The target is the flagellar motor switch protein FliG C-terminal domain-containing protein from Candidatus Levybacteria.

Target sequence: MKHKHFYSHLIQSTDITLEIAELDIQKQERVNLLSLFEVNIHASVVSAVLDELSPEDKKIFLKHLSEGNHKKLWQHLNQKIKNANRKIENTIKRVKKELLEDIQEAKKLKKKSKSF

Starting nanobody, numbered sequentially along its chain: QVQLQESGGGTVQPGGSLKLSCSAAPESMFRLLKMGWFRQAPGQEREFVAGIYLLSSTTYYADSVKGRFTISRDNAMNAVYLQMNSVKAEDTAVYYCAAKPRRIVRRLGGQLGYWGQGTQVTVSS

Folding the sequences together gives this model.
Amino acid sequence: MKHKHFYSHLIQSTDITLEIAELDIQKQERVNLLSLFEVNIHASVVSAVLDELSPEDKKIFLKHLSEGNHKKLWQHLNQKIKNANRKIENTIKRVKKELLEDIQEAKKLKKKSKSF
Amino acid sequence: QVQLQESGGGTVQPGGSLKLSCSAAPESMFRLLKMGWFRQAPGQEREFVAGIYLLSSTTYYADSVKGRFTISRDNAMNAVYLQMNSVKAEDTAVYYCAAKPRRIVRRLGGQLGYWGQGTQVTVSS
Repeated sequence: MKHKHFYSHLIQSTDITLEIAELDIQKQERVNLLSLFEVNIHASVVSAVLDELSPEDKKIFLKHLSEGNHKKLWQHLNQKIKNANRKIENTIKRVKKELLEDIQEAKKLKKKSKSF
Repeated sequence: QVQLQESGGGTVQPGGSLKLSCSAAPESMFRLLKMGWFRQAPGQEREFVAGIYLLSSTTYYADSVKGRFTISRDNAMNAVYLQMNSVKAEDTAVYYCAAKPRRIVRRLGGQLGYWGQGTQVTVSS
């Protein structure tokens, strides 16, 4: 229940939450930004996993994913993907970095004029 | 995909004012990092005019328009505006709205940048 996704325990979102809270934007914009973060993490993690699996193992992974059986899902990934935890963590870290870069660019300002 | 629609172009006397607008669907606006205006006069390259970051409302301008033009946004209308004041003959151009998506959205298959169709501004002496 608290873990919406099989990878949720690998997400550290405190810094994202603080950075978004510091933005002077409407509540709906903040909600939408968090939604984009969640959607991108999910798509990126699923893609990274599928890229490591044989066709037969893709079917098994997708079945576990649709059933929400996180225990069996992780047992399967650890059996078929070397360093599955680390690869998923790295994927999450990359998506988080992109969001932070967007926020930091918008805060900085001033780059004038010479590039859009 | 993001669709940008410009409006507000026309003919204006030197020293006069004109307001351009650029709109997109609400769900498109939340995918954008920044929007802005470029212009292109006949025989010249397209040049930057003004930009605004949507997460901070921070604005920035080309030196040639500072003090005369103001870019702003309206969340209720899902639009960005260019208020052109004290216009000069050299402001005559086709004005293009432009948008750049957030980095986080780009891996979902979006384009790196979007352009409108352009709107003509003519400053007639």

All structures and binding effects here are computed estimates that await experimental testing.

## Mutant 1: CDR1 and CDR2

What does M35I+L55F do to the starting nanobody, our reference?

Prediction: The pair is predicted to impair binding. Binder Leu55 rests against target Ile103 and Ala106, while binder Met35 only grazes target Phe116. The mutant has no reliable bound structure. A phenyl ring may fit poorly against the target helix, but the two changes cannot be judged separately.

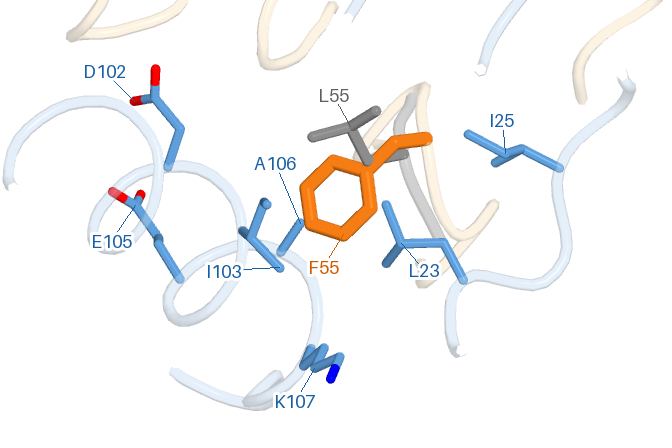
L55F overlaid on the reference pose, with the old side chain gray, the new one orange and target residues, including Ile103 and Ala106, blue. Throughout, dashed lines are the polar contacts of just the one model drawn; the description keeps to bonds found in a majority of the models.

## Mutant 2: Lysine to arginine

Does K100R, which keeps the positive charge, make a difference?

Prediction: It is predicted to be harmless, with no clear gain. Both side chains lie against target Phe116, and arginine adds a hydrogen bond to its backbone. A bond to the potentially mobile end of a chain may be worth little. The reference keeps lysine.

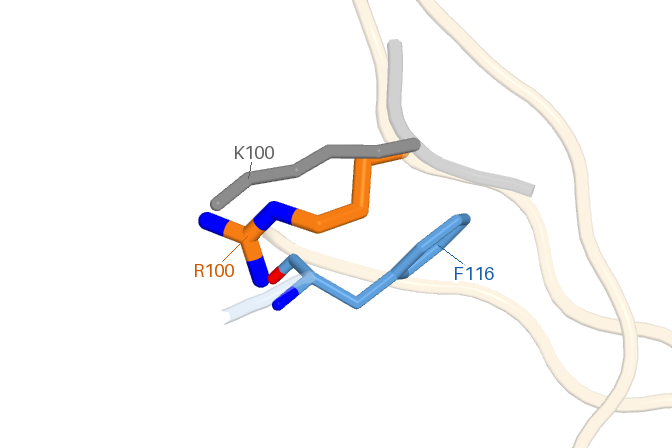
K100R beside target Phe116.

## Mutant 3: Neighbors in CDR2

How does the nanobody respond to L55P+S56T?

Prediction: The calculation strongly disfavors it. In the reference, both residues touch target Ala106, and binder Ser56 hydrogen-bonds to its backbone. The mutant cannot be placed with confidence. Proline restricts the backbone and threonine adds a branch next to it, so either might distort this loop.

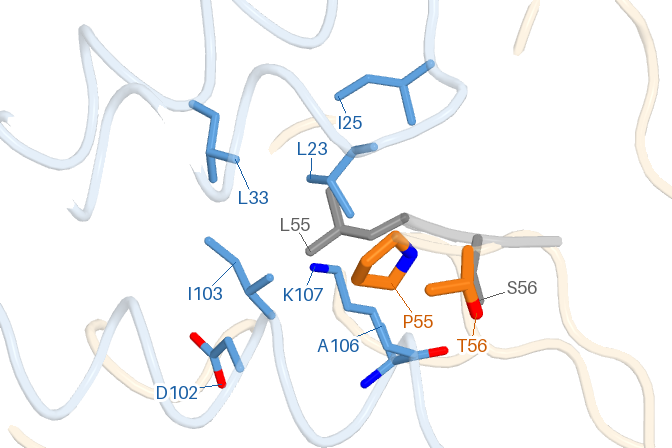
L55P+S56T overlaid on the reference pose, near target Ile103 and Ala106.

## Mutant 4: Leucine to threonine

What should we expect from L33T in CDR1?

Prediction: This change is predicted to diminish binding sharply. Binder Leu33 leans on target Asp102, and with threonine no dependable complex emerges. The shorter, more polar side chain may fail to fill that space or to support the surrounding loops.

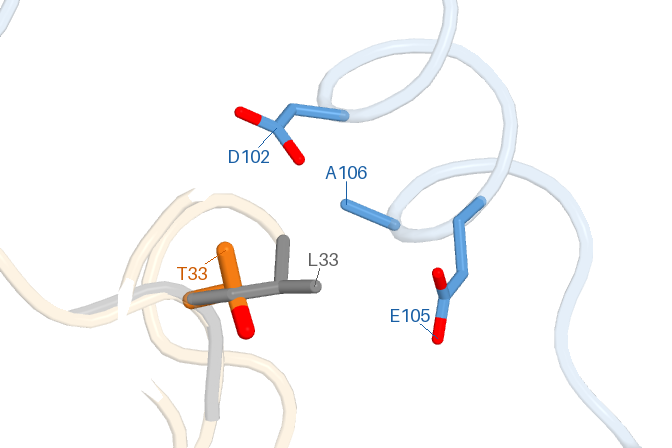
L33T overlaid on the reference pose, with target Asp102, Glu105 and Ala106.

## Mutant 5: CDR1 and CDR3

What happens when F30S+R102L makes one site more polar and another less so?

Prediction: Together they are predicted to improve binding. Binder Ser30 touches target Asn32, as phenylalanine did. Binder Arg102 only skimmed target Leu33, Leu36 and Asp102, whereas leucine settles against that aspartate. Nearby, binder Ile104 gains contact with target Glu98 but loses target Phe37 and a backbone hydrogen bond to target Asp102.

CDR3 may sit better overall, though neither change can take the credit alone. This mutant becomes the reference.

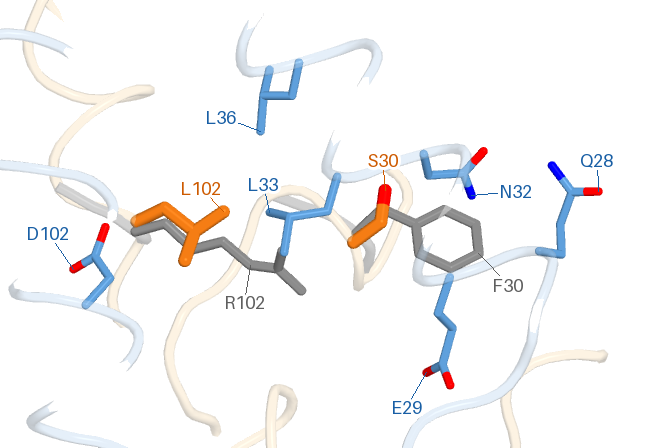
F30S+R102L with target Asn32, Leu33, Leu36 and Asp102.

## Mutant 6: Moving a branch

Can the target tell two isomers apart in I104L?

Prediction: Leucine is predicted to boost binding. It keeps isoleucine's contacts with target Leu36, Asn40, Glu98 and Leu99, reaches target Phe37, and adds a hydrogen bond from its own backbone to target Asn40. Branching farther from the backbone seems to suit this largely hydrophobic patch between helices. I104L is carried forward.

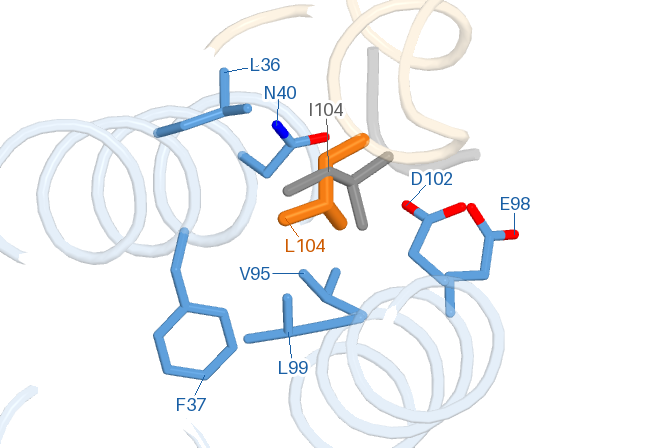
I104L among target Leu36, Phe37, Asn40, Glu98 and Leu99.

## Mutant 7: Positions 34 and 36

What follows from K34P+G36I?

Prediction: The combination is predicted to be very harmful. Binder Lys34 forms a salt bridge with target Glu105 and both touches and hydrogen-bonds to target Phe116, which binder Gly36 hardly reaches. No trustworthy pose is found for the mutant. Proline removes a backbone hydrogen-bond donor and isoleucine needs far more room than glycine, so the local fold may suffer.

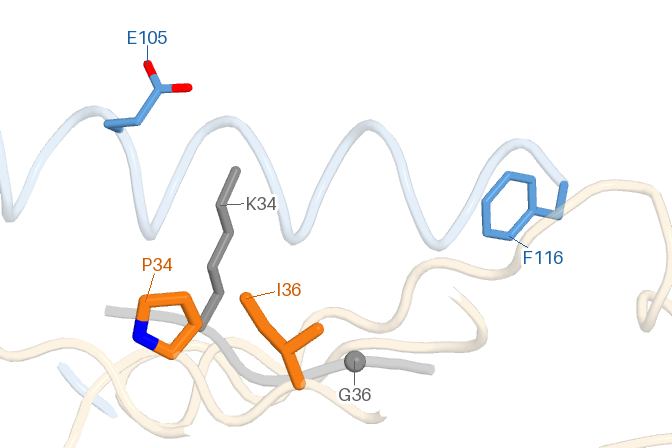
K34P+G36I with target Glu105 and Phe116.

## Mutant 8: Smaller side chains in CDR3

How does L102G+R107A compare with the reference?

Prediction: It is heavily disfavored by the calculation. Binder Arg107 made a salt bridge with target Glu98 and hydrogen bonds to target Asn40 and Ser44, none of which alanine can supply. Glycine also gives up most of leucine's contact with target Asp102 and may loosen the loop. Either loss, or both, could be responsible.

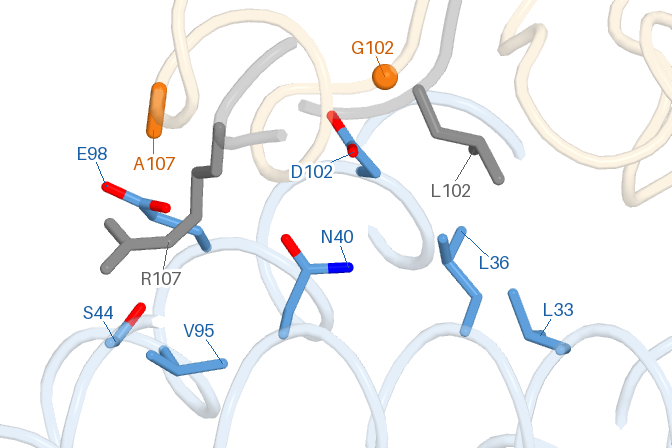
L102G+R107A with target Asn40, Ser44, Glu98 and Asp102.

## Mutant 9: Alanine to proline

Does constraining the CDR3 backbone with A99P matter?

Prediction: Binding is predicted to stay about the same. Alanine and proline alike only brush target Phe116. Elsewhere, gains such as binder Leu102 meeting target Leu36 may offset lost contacts with the target's tail. Alanine stays in the reference.

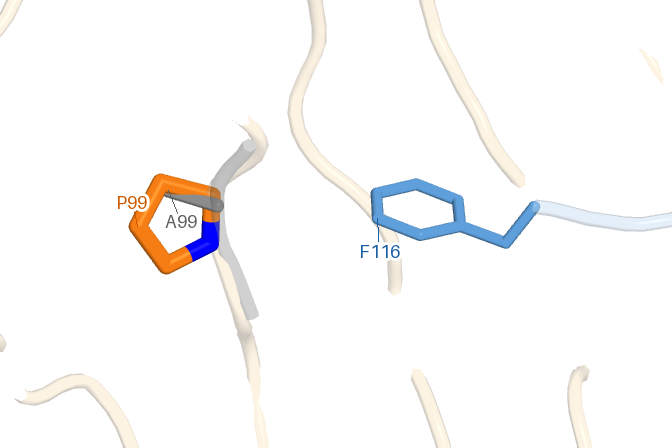
A99P near target Phe116.

## Mutant 10: Arginine to leucine

What does removing a CDR1 charge with R31L do?

Prediction: The calculation favors it. Arginine scarcely reached target Leu36, and leucine has no lasting target contact, so direct contacts do not explain the result. The effect may be indirect: binder Leu104 picks up target Val95, and binder Arg103 shifts its packing from target Glu101 to Glu98. R31L joins the reference.

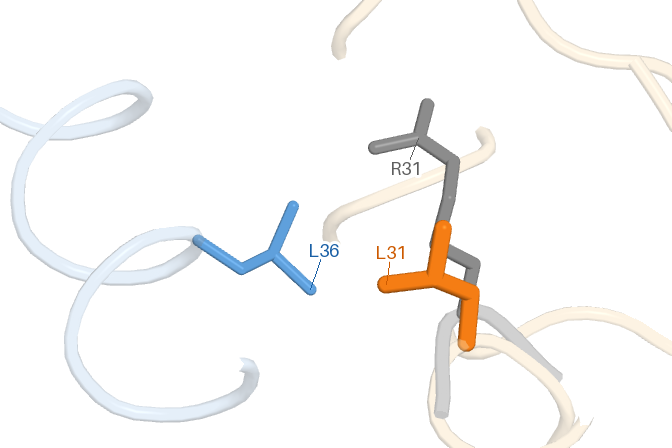
R31L with target Leu36.

## Mutant 11: Leucine to aspartate

How does CDR3 take to L102D?

Prediction: It is predicted to impair binding severely. Binder Leu102 lies against target Leu36 and Asp102, and the mutant yields no convincing complex. A carboxylate here would probably sacrifice hydrophobic contact while repelling the target's own aspartate.

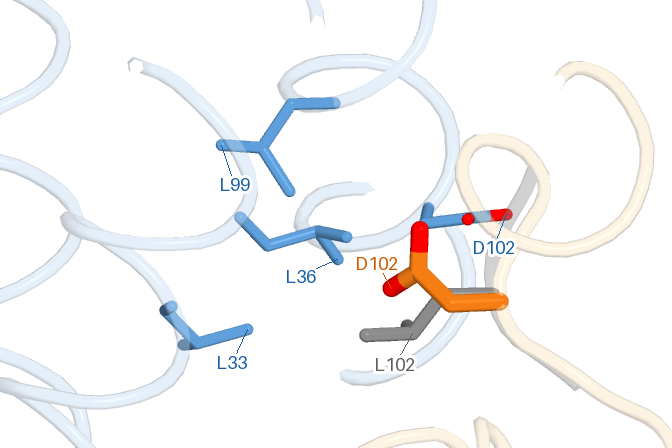
L102D overlaid on the reference pose, near target Leu36 and Asp102.

## Mutant 12: Leucine to valine

Where does L31V, with its shorter hydrophobic side chain, leave us?

Prediction: Valine is predicted to diminish binding. Neither residue holds a steady contact with the target, and binder Arg103 merely regains its packing against target Glu101. The contacts leave this unexplained, but hydrophobicity alone appears insufficient at binder position 31.

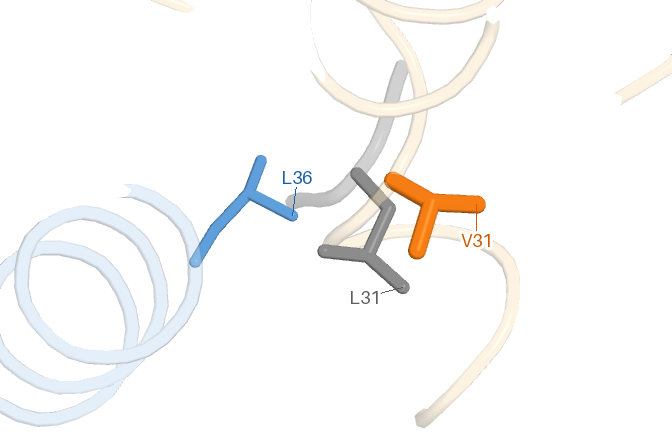
L31V with target Leu36.

## Mutant 13: Methionine to valine

What about M35V on its own?

Prediction: The calculation has no real preference. Both side chains make only glancing contact with target Phe116, and the reference keeps methionine. Tolerance of a branched residue here hints that L55F was the difficulty in mutant 1, although valine is an imperfect stand-in for isoleucine.

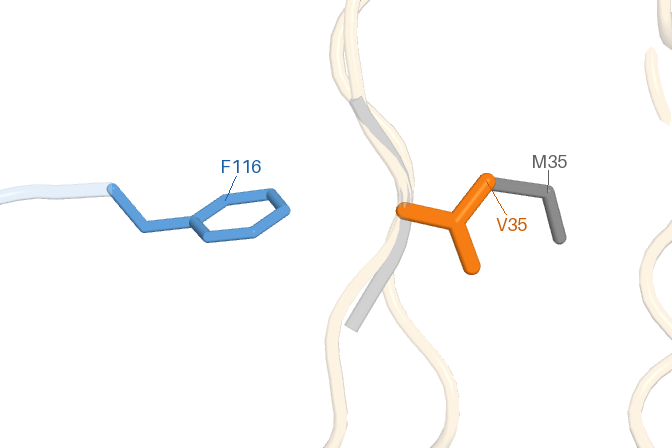
M35V near target Phe116.

## Mutant 14: Tyrosine to methionine

What comes of trading a ring for a flexible chain in Y60M?

Prediction: The trade is predicted to be neutral. Tyrosine grazed target Phe116, and methionine instead grazes target Lys112, Ser113 and Lys114. Binder Lys34 and Tyr53 gain hydrogen bonds to the backbone of this tail, again suggesting that extra bonds there count for little. The change is not kept.

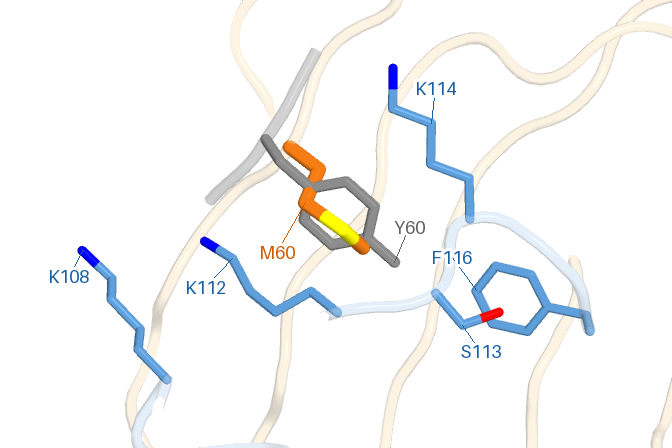
Y60M with target Lys112, Ser113, Lys114 and Phe116.

## Mutant 15: Glycine to serine

Does adding a small side chain through G36S shift the balance?

Prediction: It is predicted to leave binding essentially unchanged. Glycine's faint contact with target Phe116 disappears, and binder Lys34 loses both that partner and its salt bridge to target Glu105. The bridge thus seems dispensable, which fits a structural explanation for mutant 7. The reference retains glycine.

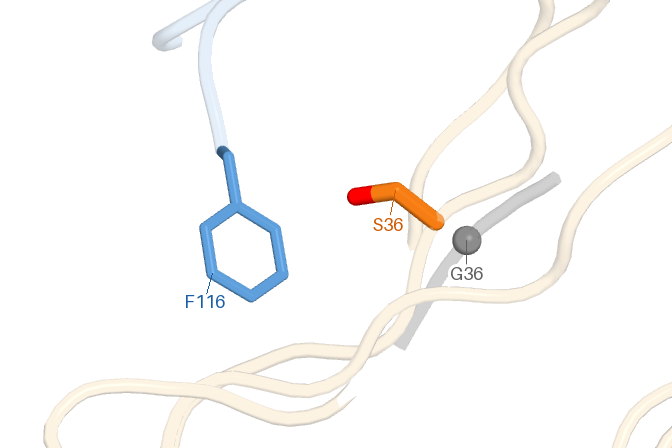
G36S with target Phe116.

## Mutant 16: Leucine to glutamate

What is the effect of L104E?

Prediction: Glutamate is predicted to be highly harmful. Binder Leu104 nestles among target Leu36, Phe37, Val95 and Leu99, and the mutant has no credible bound arrangement. Burying a charge there would probably be costly, especially beside target Glu98.

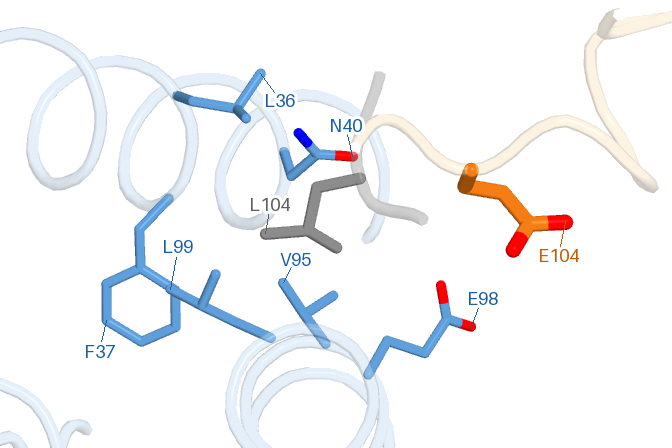
L104E overlaid on the reference pose, among target Leu36, Phe37, Val95, Glu98 and Leu99.

## Mutant 17: Reversing a charge

Which way does R107E move the result?

Prediction: The reversal is disfavored by the calculation. Binder Arg107 pairs with target Glu98 and hydrogen-bonds to target Ser44, despite lying near target Arg94. Glutamate swaps these relationships, pairing with the target's arginine while facing its glutamate. Each version has an attraction and a repulsion, so losing the hydrogen bond and the packing against target Glu98 may decide the matter.

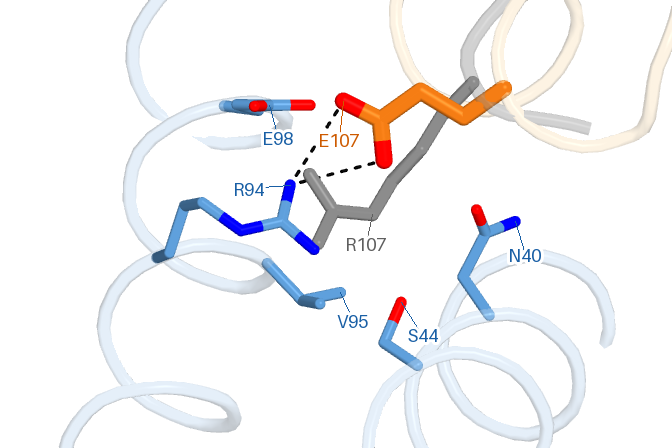
R107E with target Ser44, Arg94 and Glu98.

## What does this target want?

The best design is mutant 10, carrying F30S+R31L+R102L+I104L, and it is predicted to bind far better than the starting nanobody.

Its sequence: QVQLQESGGGTVQPGGSLKLSCSAAPESMSLLLKMGWFRQAPGQEREFVAGIYLLSSTTYYADSVKGRFTISRDNAMNAVYLQMNSVKAEDTAVYYCAAKPLRLVRRLGGQLGYWGQGTQVTVSS

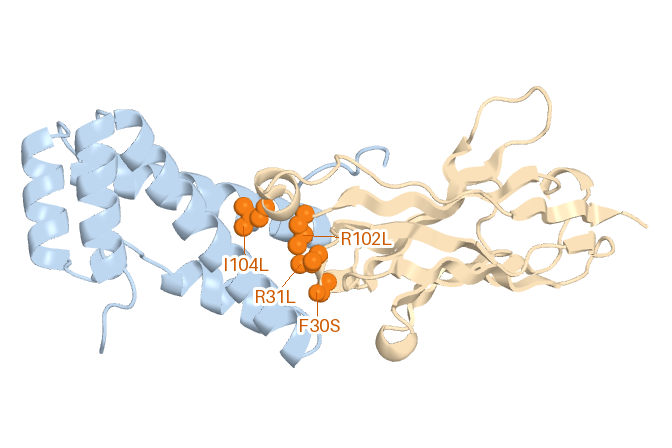
The whole final complex, with the target pale blue, the binder pale orange and side chains that differ from the start as orange spheres.

The predictions favor a CDR3 that brings leucines to the target's hydrophobic helical surface and arginines to the acids alongside. Binder Leu104 fills the patch around target Leu36, Phe37, Val95 and Leu99, where it is preferred even to isoleucine, and binder Leu102, Val105 and Leu108 extend the packing. Binder Arg107 pairs with target Glu98. Binder Arg103, which was never varied, bridges to target Glu101, Asp102 and Glu105.

Outside CDR3, the calculation favors keeping binder Leu33 against target Asp102 and, on the evidence of paired changes, binder Leu55 and Ser56 around target Ala106. Leucine is preferred at binder position 31 for unclear reasons, while binder Ser30 is supported only in combination with R102L.

The predictions argue against acidic residues at binder positions 102, 104 and 107, against shrinking 102 and 107 together, and against the proline-containing pairs K34P+G36I and L55P+S56T. Extra hydrogen bonds to the target's tail bring little predicted benefit.